User: The target is L-rhamnose mutarotase from Alphaproteobacteria.

Target sequence: MGDLGLHVSGFVLRVRPGKTEEYKRRHAEIWPEMLRALRASGVVSYDIFLNEPNRMVFGHLFRRHALDPNVPEDPVIIRWRGYMADVLEMAGDQPLREPLEHVFHMEFDTGVHPDAVRDA

Starting antibody Fv, with its heavy chain (HC) and light chain (LC) each numbered sequentially: VH: QVQLQQPGAELVKPGASVKLSCKASGYTFTDYPMNWVKQRPGQGLEWIGNINALTRWTHYNEKFKNKATLTVDTSSSTAYMQLSSLTSDDSAVYYCANLHGEDTYWGQGTLVTVSA VL: DIVMTQAAPSVPVTPGESVSISCRSSKSLKDPLGYNQLYWFLQRPGQSPQLLIYRASERASGVPDRFSGSGSGTAFTLRISRVEAEDVGVYYCLQDLESPKTFGAGTKLELK

Computed backbone of the complex, before any changes:
């Protein structure tokens, strides 16, 4: 069913002029500790799409659970944010992030398994 | 603890291909990209490229883009590098390595000898 | 490509002496967080490279404190105090700021 505990996020960031190739390179060489931090935060999948003429990147990710506001942000994520500051447009010390409203979801049955998944 | 296990040697003929393996243990394979490095006698070390074991994205040194192909098999925690159209210039030791700060470790290397 | 230069191809040393090995880069290795993305490796005869220093000055776990790294930007130094016979080998610097990752040509430490 749609209640697998997945939480979807969509957002837009803007890449600074002349920095789209560097943005791509840094993601191709994403830090191992950043991958561990994303996994620990419950991320299941994460896609980033580039609209190069407008220097926009669109993030689309799923988590197994909502982020717990009482858990401090992983220091690795804070370091990654600072690392990316010279390629992303910023609002203060954070990337200028525009959240996207989730307006549609559809999922076809794969035909592989019955929906018998329960909370582990 | 961390081990990157490589076969010791490969003898191959010119024009053939060879697929080198690097079996990882002692850490979560998908956490770290696998790098490949070439060393010819007297030439030092050259970075060939890397593959992210989780995302499968590769990044190649332009010099090797048409020579090497990197893949992974996460079920066996094994990284592979295929070298194509072998010539005597490809005779070298090839290392796999994690290259990330203190989490840096090298395999023992595979000596590839290209001989008629 | 960032060119890494180790000007000395070899350095002769007597055990117990101190020695410095230099590495220069064609471009600053300082990343946006201020860290110098430079490694030092030792390759002993017949062995694979071994990590000594990362981020120009951070000693890897298990590496003796007689090894120290210094420098910033484009000029870096590996210092070995009280050299021991087991320190013989080739020392390589590596930059990891930009792709392709590039090594210096190596500096061989030889006993006199």
């Amino acid at each position: 069913m749609g209640d697998l505990g997945l939480h979807v996020s969509g957002f837009v960031l803007r890449v600074r002029p002349g920095k789209t190739e560097e943005y791509k390179r840094r993601h191709a060489e994403i830090w191992p500790e950043m991958l561990r931090a994303l996994r620990a935060s419950g991320v299941v999948s994460y896609d980033i799409f580039l609209n190069e003429p407008n220097r926009m990147v669109f993030g689309h990710l799923f988590r197994r659970h909502a982020l717990d506001p009482n858990v401090p942000e992983d220091p690795v994520i804070i370091r990654w944010r600072g690392y990316m500051a010279d390629v992303l447009e910023m609002a203060g010390d954070q990337p200028l992030r525009e959240p996207l409203e989730h307006v549609f979801h559809m999922e076809f049955d794969t035909g592989v398994h019955p929906d018998a998944v329960r909370d582990a | 603890q961390v081990q990157l296990q490589q076969p010791g040697a490969e003898l191959v003929k010119p024009g053939a291909s060879v697929k080198l393996s690097c079996k990882a243990s002692g850490y979560t394979f998908t956490d770290y990209p696998m790098n490949w490095v070439k060393q010819r006698p007297g030439q030092g070390l050259e970075w060939i490229g890397n593959i992210n074991a989780l995302t499968r994205w590769t990044h190649y040194n332009e010099k090797f883009k048409n020579k090497a192909t990197l893949t992974v098999d996460t079920s066996s925690s094994t990284a592979y590098m295929q070298l194509s159209s072998l010539t005597s210039d490809d005779s070298a030791v090839y290392y796999c390595a994690n290259l990330h700060g203190e989490d840096t470790y090298w395999g023992q290397g595979t000596l590839v000898t290209v001989s008629a | 490509d960032i060119v890494m230069t180790q000007a000395a191809p070899s350095v002769p040393v007597t055990p117990g002496e101190s020695v410095s090995i230099s590495c220069r880069s064609s471009k600053s290795l300082k990343d946006p967080l201020g860290y110098n993305q430079l490694y030092w490796f030792l390759q002993r005869p017949g062995q694979s490279p071994q990590l000594l220093i990362y981020r120009a000055s951070e000693r890897a776990s298990g590496v003796p404190d007689r090894f120290s790294g210094s420098g910033s930007g484009t000029a870096f130094t590996l210092r070995i105090s009280r050299v021991e016979a087991e320190d013989v080998g080739v020392y390589y610097c590596l930059q990891d700021l930009e792709s392709p990752k590039t090594f210096g040509a190596g500096t061989k430490l030889e006993l006199k």

Reply: All the structures and binding outcomes here are computational predictions, and none has been measured.

User: What does LC L33D do? Leu33, in CDR-L1, rests against the target's Trp31, Arg79, Gly82 and Tyr83.

Reply: The mutant underperforms the starting design in silico, so the start remains the incumbent. The model cannot place it reliably, which leaves no new contacts to read. Despite the nearby Arg79, a charged side chain is probably a poor substitute for leucine against those aromatic rings.

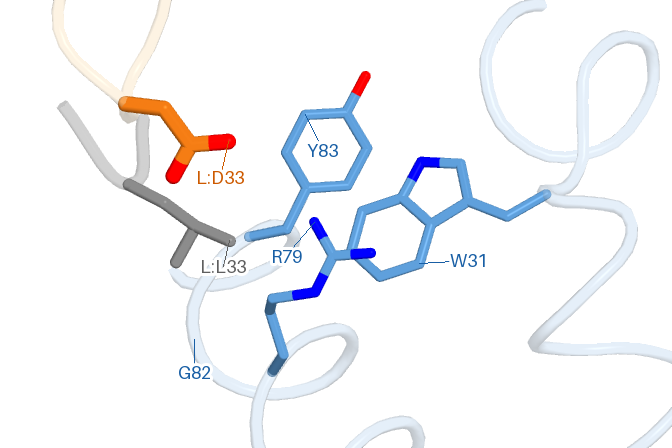
LC L33D beside target Trp31, Arg79, Gly82 and Tyr83, with the old side chain gray, the new one orange and the target's residues blue. Throughout, dashed lines are the polar contacts of just the one model drawn; the description keeps to bonds found in a majority of the models.

User: HC Pro33, in CDR-H1, only grazes the target's Pro32. What happens with P33F?

Reply: The modelled interaction gets weaker, and no dependable binding arrangement emerges. Phenylalanine may be too bulky here, or the loop may rely on proline to restrain its backbone.

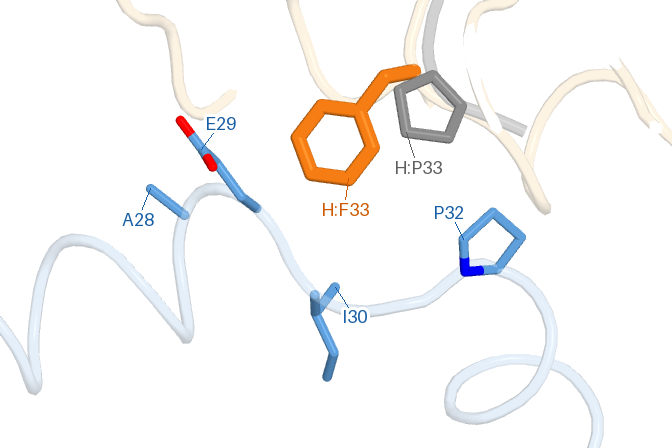
HC P33F with target Ala28, Glu29, Ile30 and Pro32.

User: And HC D103P? Asp103 sits in CDR-H3 and has no lasting contact with the target.

Reply: This mutant is less likely to bind, by the model, and its position on the target is uncertain. Direct contacts don't explain the loss. Aspartate may support the loop through its charge or hydrogen bonding, which proline cannot reproduce.

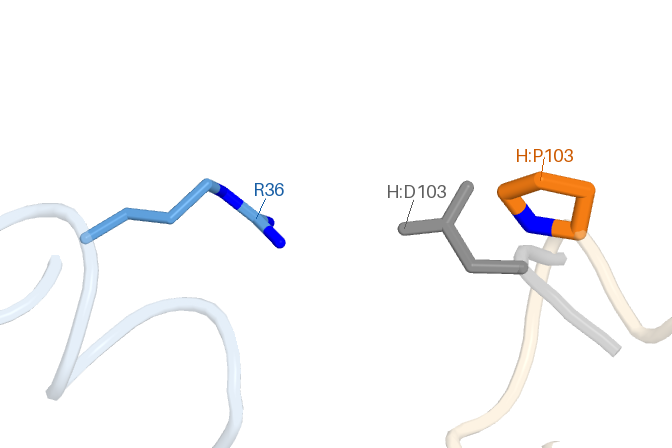
HC D103P, overlaid on the earlier design's pose, with target Arg36.

User: In the same loop, HC His100 lies against the target's Pro32 and hydrogen-bonds to its Glu33. How does H100N fare?

Reply: It underperforms in silico, with no trustworthy pose. Asparagine can donate a hydrogen bond, but it is shorter and has no ring. I infer that a flat surface against the target's Pro32 is part of what this position supplies.

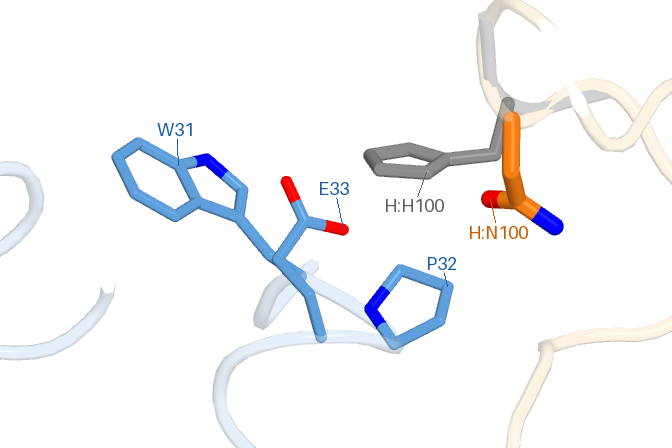
HC H100N with target Trp31, Pro32 and Glu33.

User: What about LC L33I, at the leucine that touches the target's Trp31, Arg79, Gly82 and Tyr83?

Reply: The modelled interaction weakens, and the prediction settles on no clear complex. Isoleucine has leucine's size and nonpolar character but branches closer to the backbone. That suggests shape matters at this patch as well as hydrophobicity.

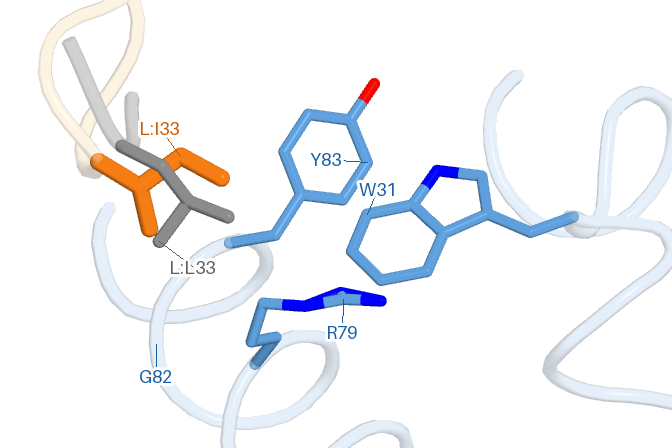
LC L33I with target Trp31, Arg79, Gly82 and Tyr83.

User: LC Ser99, in CDR-L3, brushes the target's Arg25 and Glu29. What comes of S99M?

Reply: By the model, binding becomes less likely, and the antibody has no well-defined placement. A long, nonpolar methionine may crowd these charged residues, where a small, polar serine fits easily.

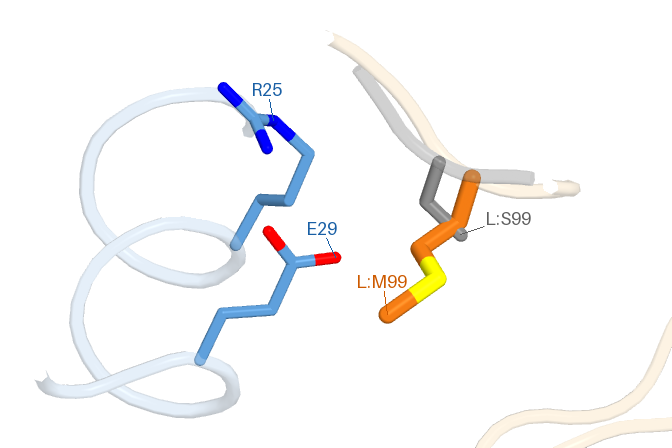
LC S99M with target Arg25 and Glu29.

User: How does LC L33T compare? The incumbent still has leucine against the target's Trp31, Arg79, Gly82 and Tyr83.

Reply: The mutant underperforms in silico and cannot be positioned with confidence. Threonine branches near the backbone like isoleucine, and it is also smaller and more polar. It plausibly covers less of the aromatic patch than leucine does.

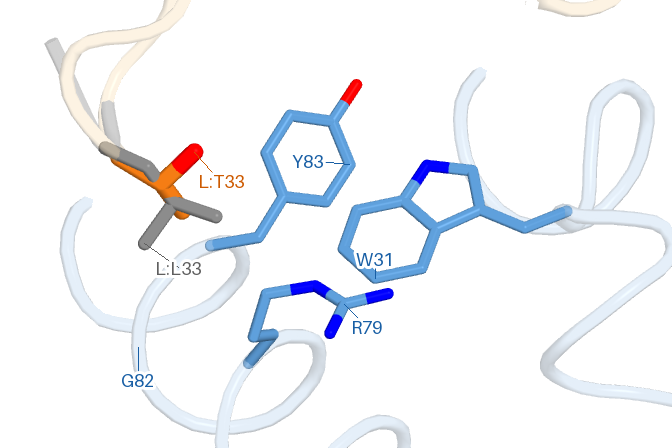
LC L33T with target Trp31, Arg79, Gly82 and Tyr83.

User: LC Asp96, in CDR-L3, makes no consistent contact with the target. What is the effect of D96N?

Reply: The modelled interaction gets weaker, with no reliable pose to inspect. The edit removes a charge while keeping nearly the same shape, so the carboxylate may help organize the antibody's own loops. The target contacts offer no explanation.

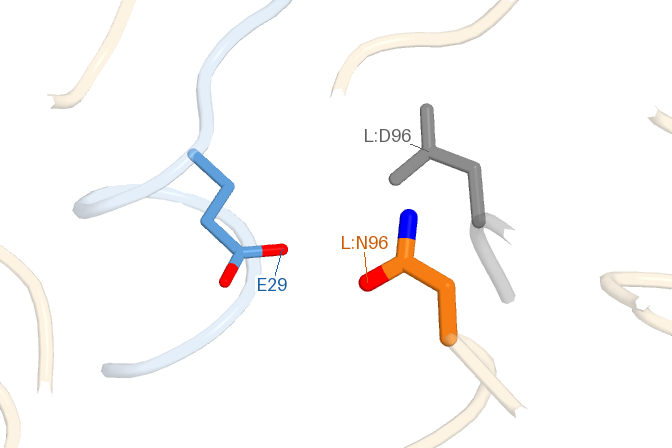
LC D96N with target Glu29.

User: HC D103N makes the same swap at the CDR-H3 aspartate, which also has no stable contact with the target. What is the outcome?

Reply: It is less likely to bind, by the model, and how it would sit is unresolved. Both proline and the much gentler asparagine lose ground here. Their shared lack of negative charge is a possible cause, though no direct contact confirms it.

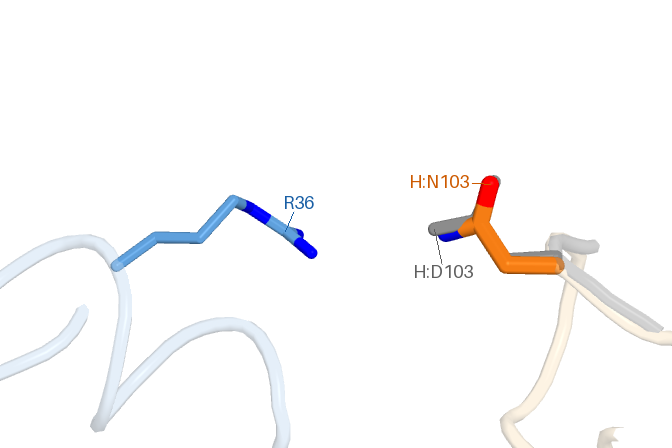
HC D103N, overlaid on the earlier design's pose, with target Arg36.

User: What does LC L33P do to the leucine's contact with the target's Trp31, Arg79, Gly82 and Tyr83?

Reply: The mutant underperforms in silico, and without a credible pose its contacts are unknown. Proline shortens the side chain and constrains the backbone. Taken with aspartate, isoleucine and threonine, it suggests that this patch suits leucine's particular reach and nonpolar tip.

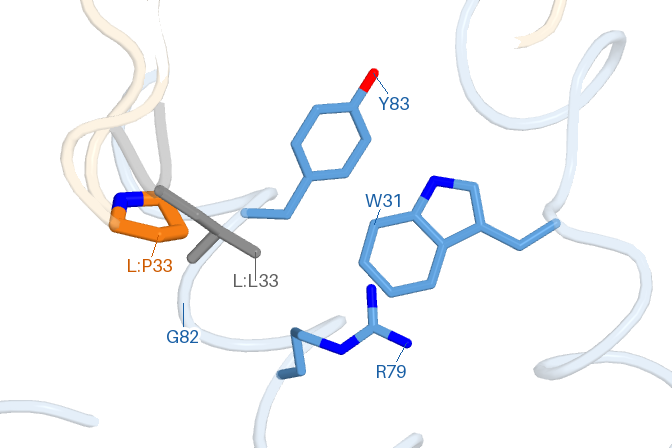
LC L33P with target Trp31, Arg79, Gly82 and Tyr83.

User: HC Leu54, in CDR-H2, leans on the target's Leu35. What happens with L54E?

Reply: The modelled interaction weakens, so the starting design is still the incumbent. No convincing arrangement is predicted for the mutant. Glutamate probably gives up a nonpolar contact between the leucines and puts a charge where it is costly to shield from water.

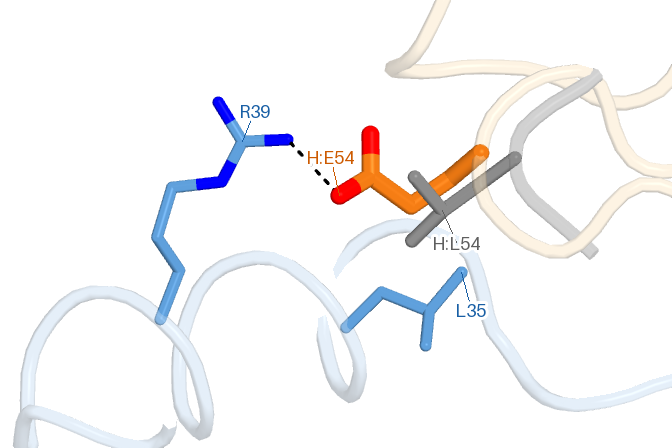
HC L54E with target Leu35 and Arg39.

User: What about HC H100Y, replacing the histidine that rests on the target's Pro32 and hydrogen-bonds to its Glu33?

Reply: This mutant outperforms the start in silico and becomes the incumbent. Tyr100 keeps both interactions and also packs against the target's Trp31. Elsewhere, HC Asn50 gains a hydrogen bond to the target's Glu29. The larger ring probably covers more nonpolar surface while still offering a hydrogen-bond donor, which fits the loss seen with ringless asparagine.

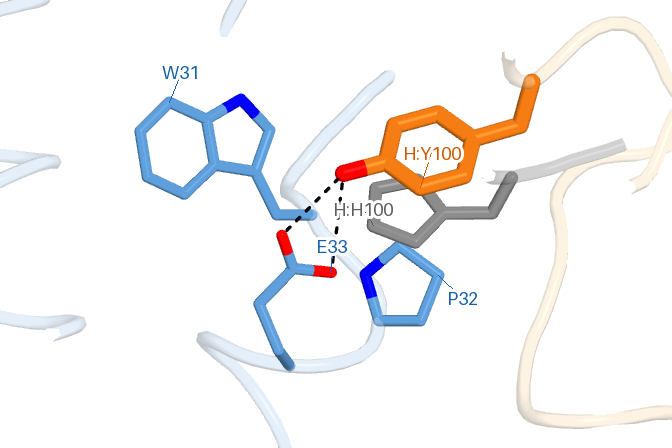
HC H100Y with target Trp31, Pro32 and Glu33.

User: With H100Y in place, how does HC W57F fare? Trp57, in CDR-H2, lies against the target's Ala28.

Reply: The modelled interaction gets stronger, and the new incumbent carries both edits. Phe57 has no persistent contact with the target in this mutant, so the contacts don't account for the gain. A smaller ring may let the neighboring residues settle more comfortably, but that is conjecture.

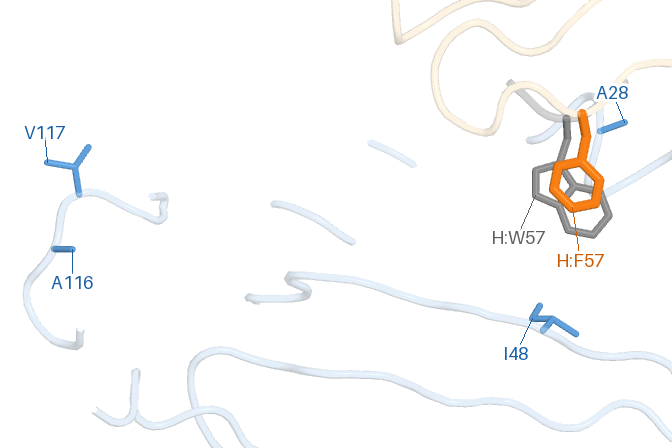
HC W57F with target Ala28, Ile48, Ala116 and Val117.

User: HC Asn52, also in CDR-H2, hydrogen-bonds to the backbone of the target's Ala28. What does N52Q do on top of those two edits?

Reply: The mutant is much more likely to bind, by the model, and takes over as the incumbent. Gln52 loses that hydrogen bond and only lightly touches the target's Ala28, Ile30 and Leu35. Such faint contacts hardly explain so large a gain. Perhaps the longer, more flexible amide lets the loop sit better against the target.

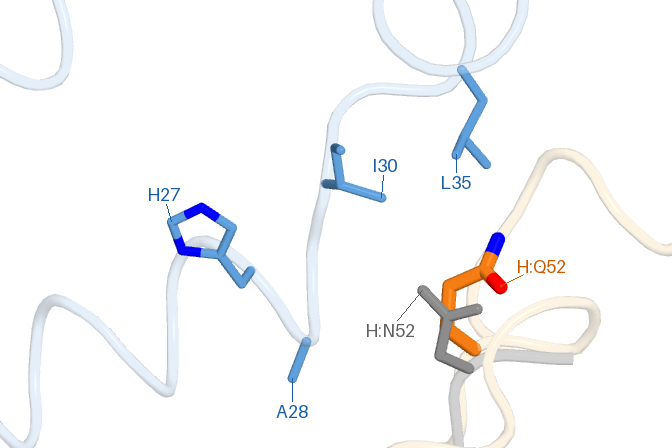
HC N52Q with target His27, Ala28, Ile30 and Leu35.

User: LC Pro32, in CDR-L1, sits against the target's Tyr83 and Asp86. What is the result of adding P32Y?

Reply: It underperforms the incumbent in silico and is not carried forward. Tyr32 packs against the target's Gly82, Ala85 and Asp86 but no longer against Tyr83. HC Arg56 also gains a salt bridge to the target's Asp119. These additions may not make up for losing proline's fit against Tyr83 or its restraint on the loop.

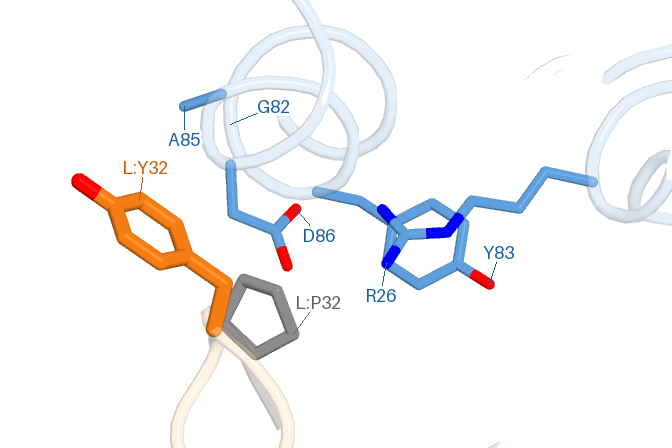
LC P32Y with target Arg26, Gly82, Tyr83, Ala85 and Asp86.

User: Which design is best overall?

Reply: The one combining HC H100Y, W57F and N52Q, with the LC unchanged. It far outperforms the start in silico, and its interface is predicted with confidence.

Its sequence is: VH: QVQLQQPGAELVKPGASVKLSCKASGYTFTDYPMNWVKQRPGQGLEWIGNIQALTRFTHYNEKFKNKATLTVDTSSSTAYMQLSSLTSDDSAVYYCANLYGEDTYWGQGTLVTVSA VL: DIVMTQAAPSVPVTPGESVSISCRSSKSLKDPLGYNQLYWFLQRPGQSPQLLIYRASERASGVPDRFSGSGSGTAFTLRISRVEAEDVGVYYCLQDLESPKTFGAGTKLELK

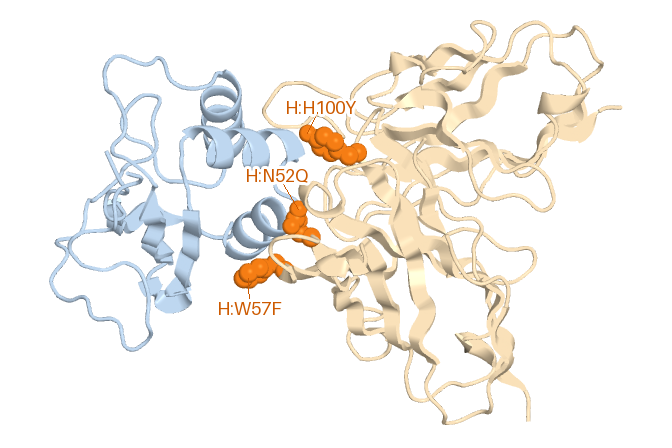
The whole final complex, with the target pale blue, the binder pale orange and the side chains that differ from the start shown as orange spheres.

User: What does this target want from a binder?

Reply: The predictions favor ring-shaped and nonpolar side chains over the target's Trp31, Pro32, Leu35 and Tyr83, with polar partners for the charged helical residues around them. At HC position 100, they favor an aromatic ring that can hydrogen-bond: tyrosine covers the target's Trp31 and Pro32 and bonds to its Glu33. HC Tyr32 also rests on the target's Pro32. Leucine is preferred at HC position 54, against the target's Leu35, and at LC position 33, against its Trp31, Gly82 and Tyr83. The compact LC Pro32 suits the target's Tyr83 and Asp86.

In CDR-H2, the model prefers glutamine at position 52 and phenylalanine at position 57, for less certain reasons. In the final complex, HC Phe57 does pack against the target's Ala28.

Among the polar contacts, HC Asp31 forms a salt bridge with the target's Arg36, while the target's Glu29 takes a hydrogen bond from HC Asn50 and a salt bridge from LC Lys101. The target's Arg25 meets HC His59, LC Ser99 and the backbone of LC Leu97. Of these binder positions, only Ser99 is tested by an edit.

The predictions argue against acidic replacements for either HC Leu54 or LC Leu33, shorter or differently branched side chains at LC position 33, and losing the ring at HC position 100. They also disfavor added bulk at HC Pro33, LC Pro32 and LC Ser99. They favor keeping HC Asp103 and LC Asp96, although neither has an evident partner on the target and Asp96 ends up near the like-charged Glu29.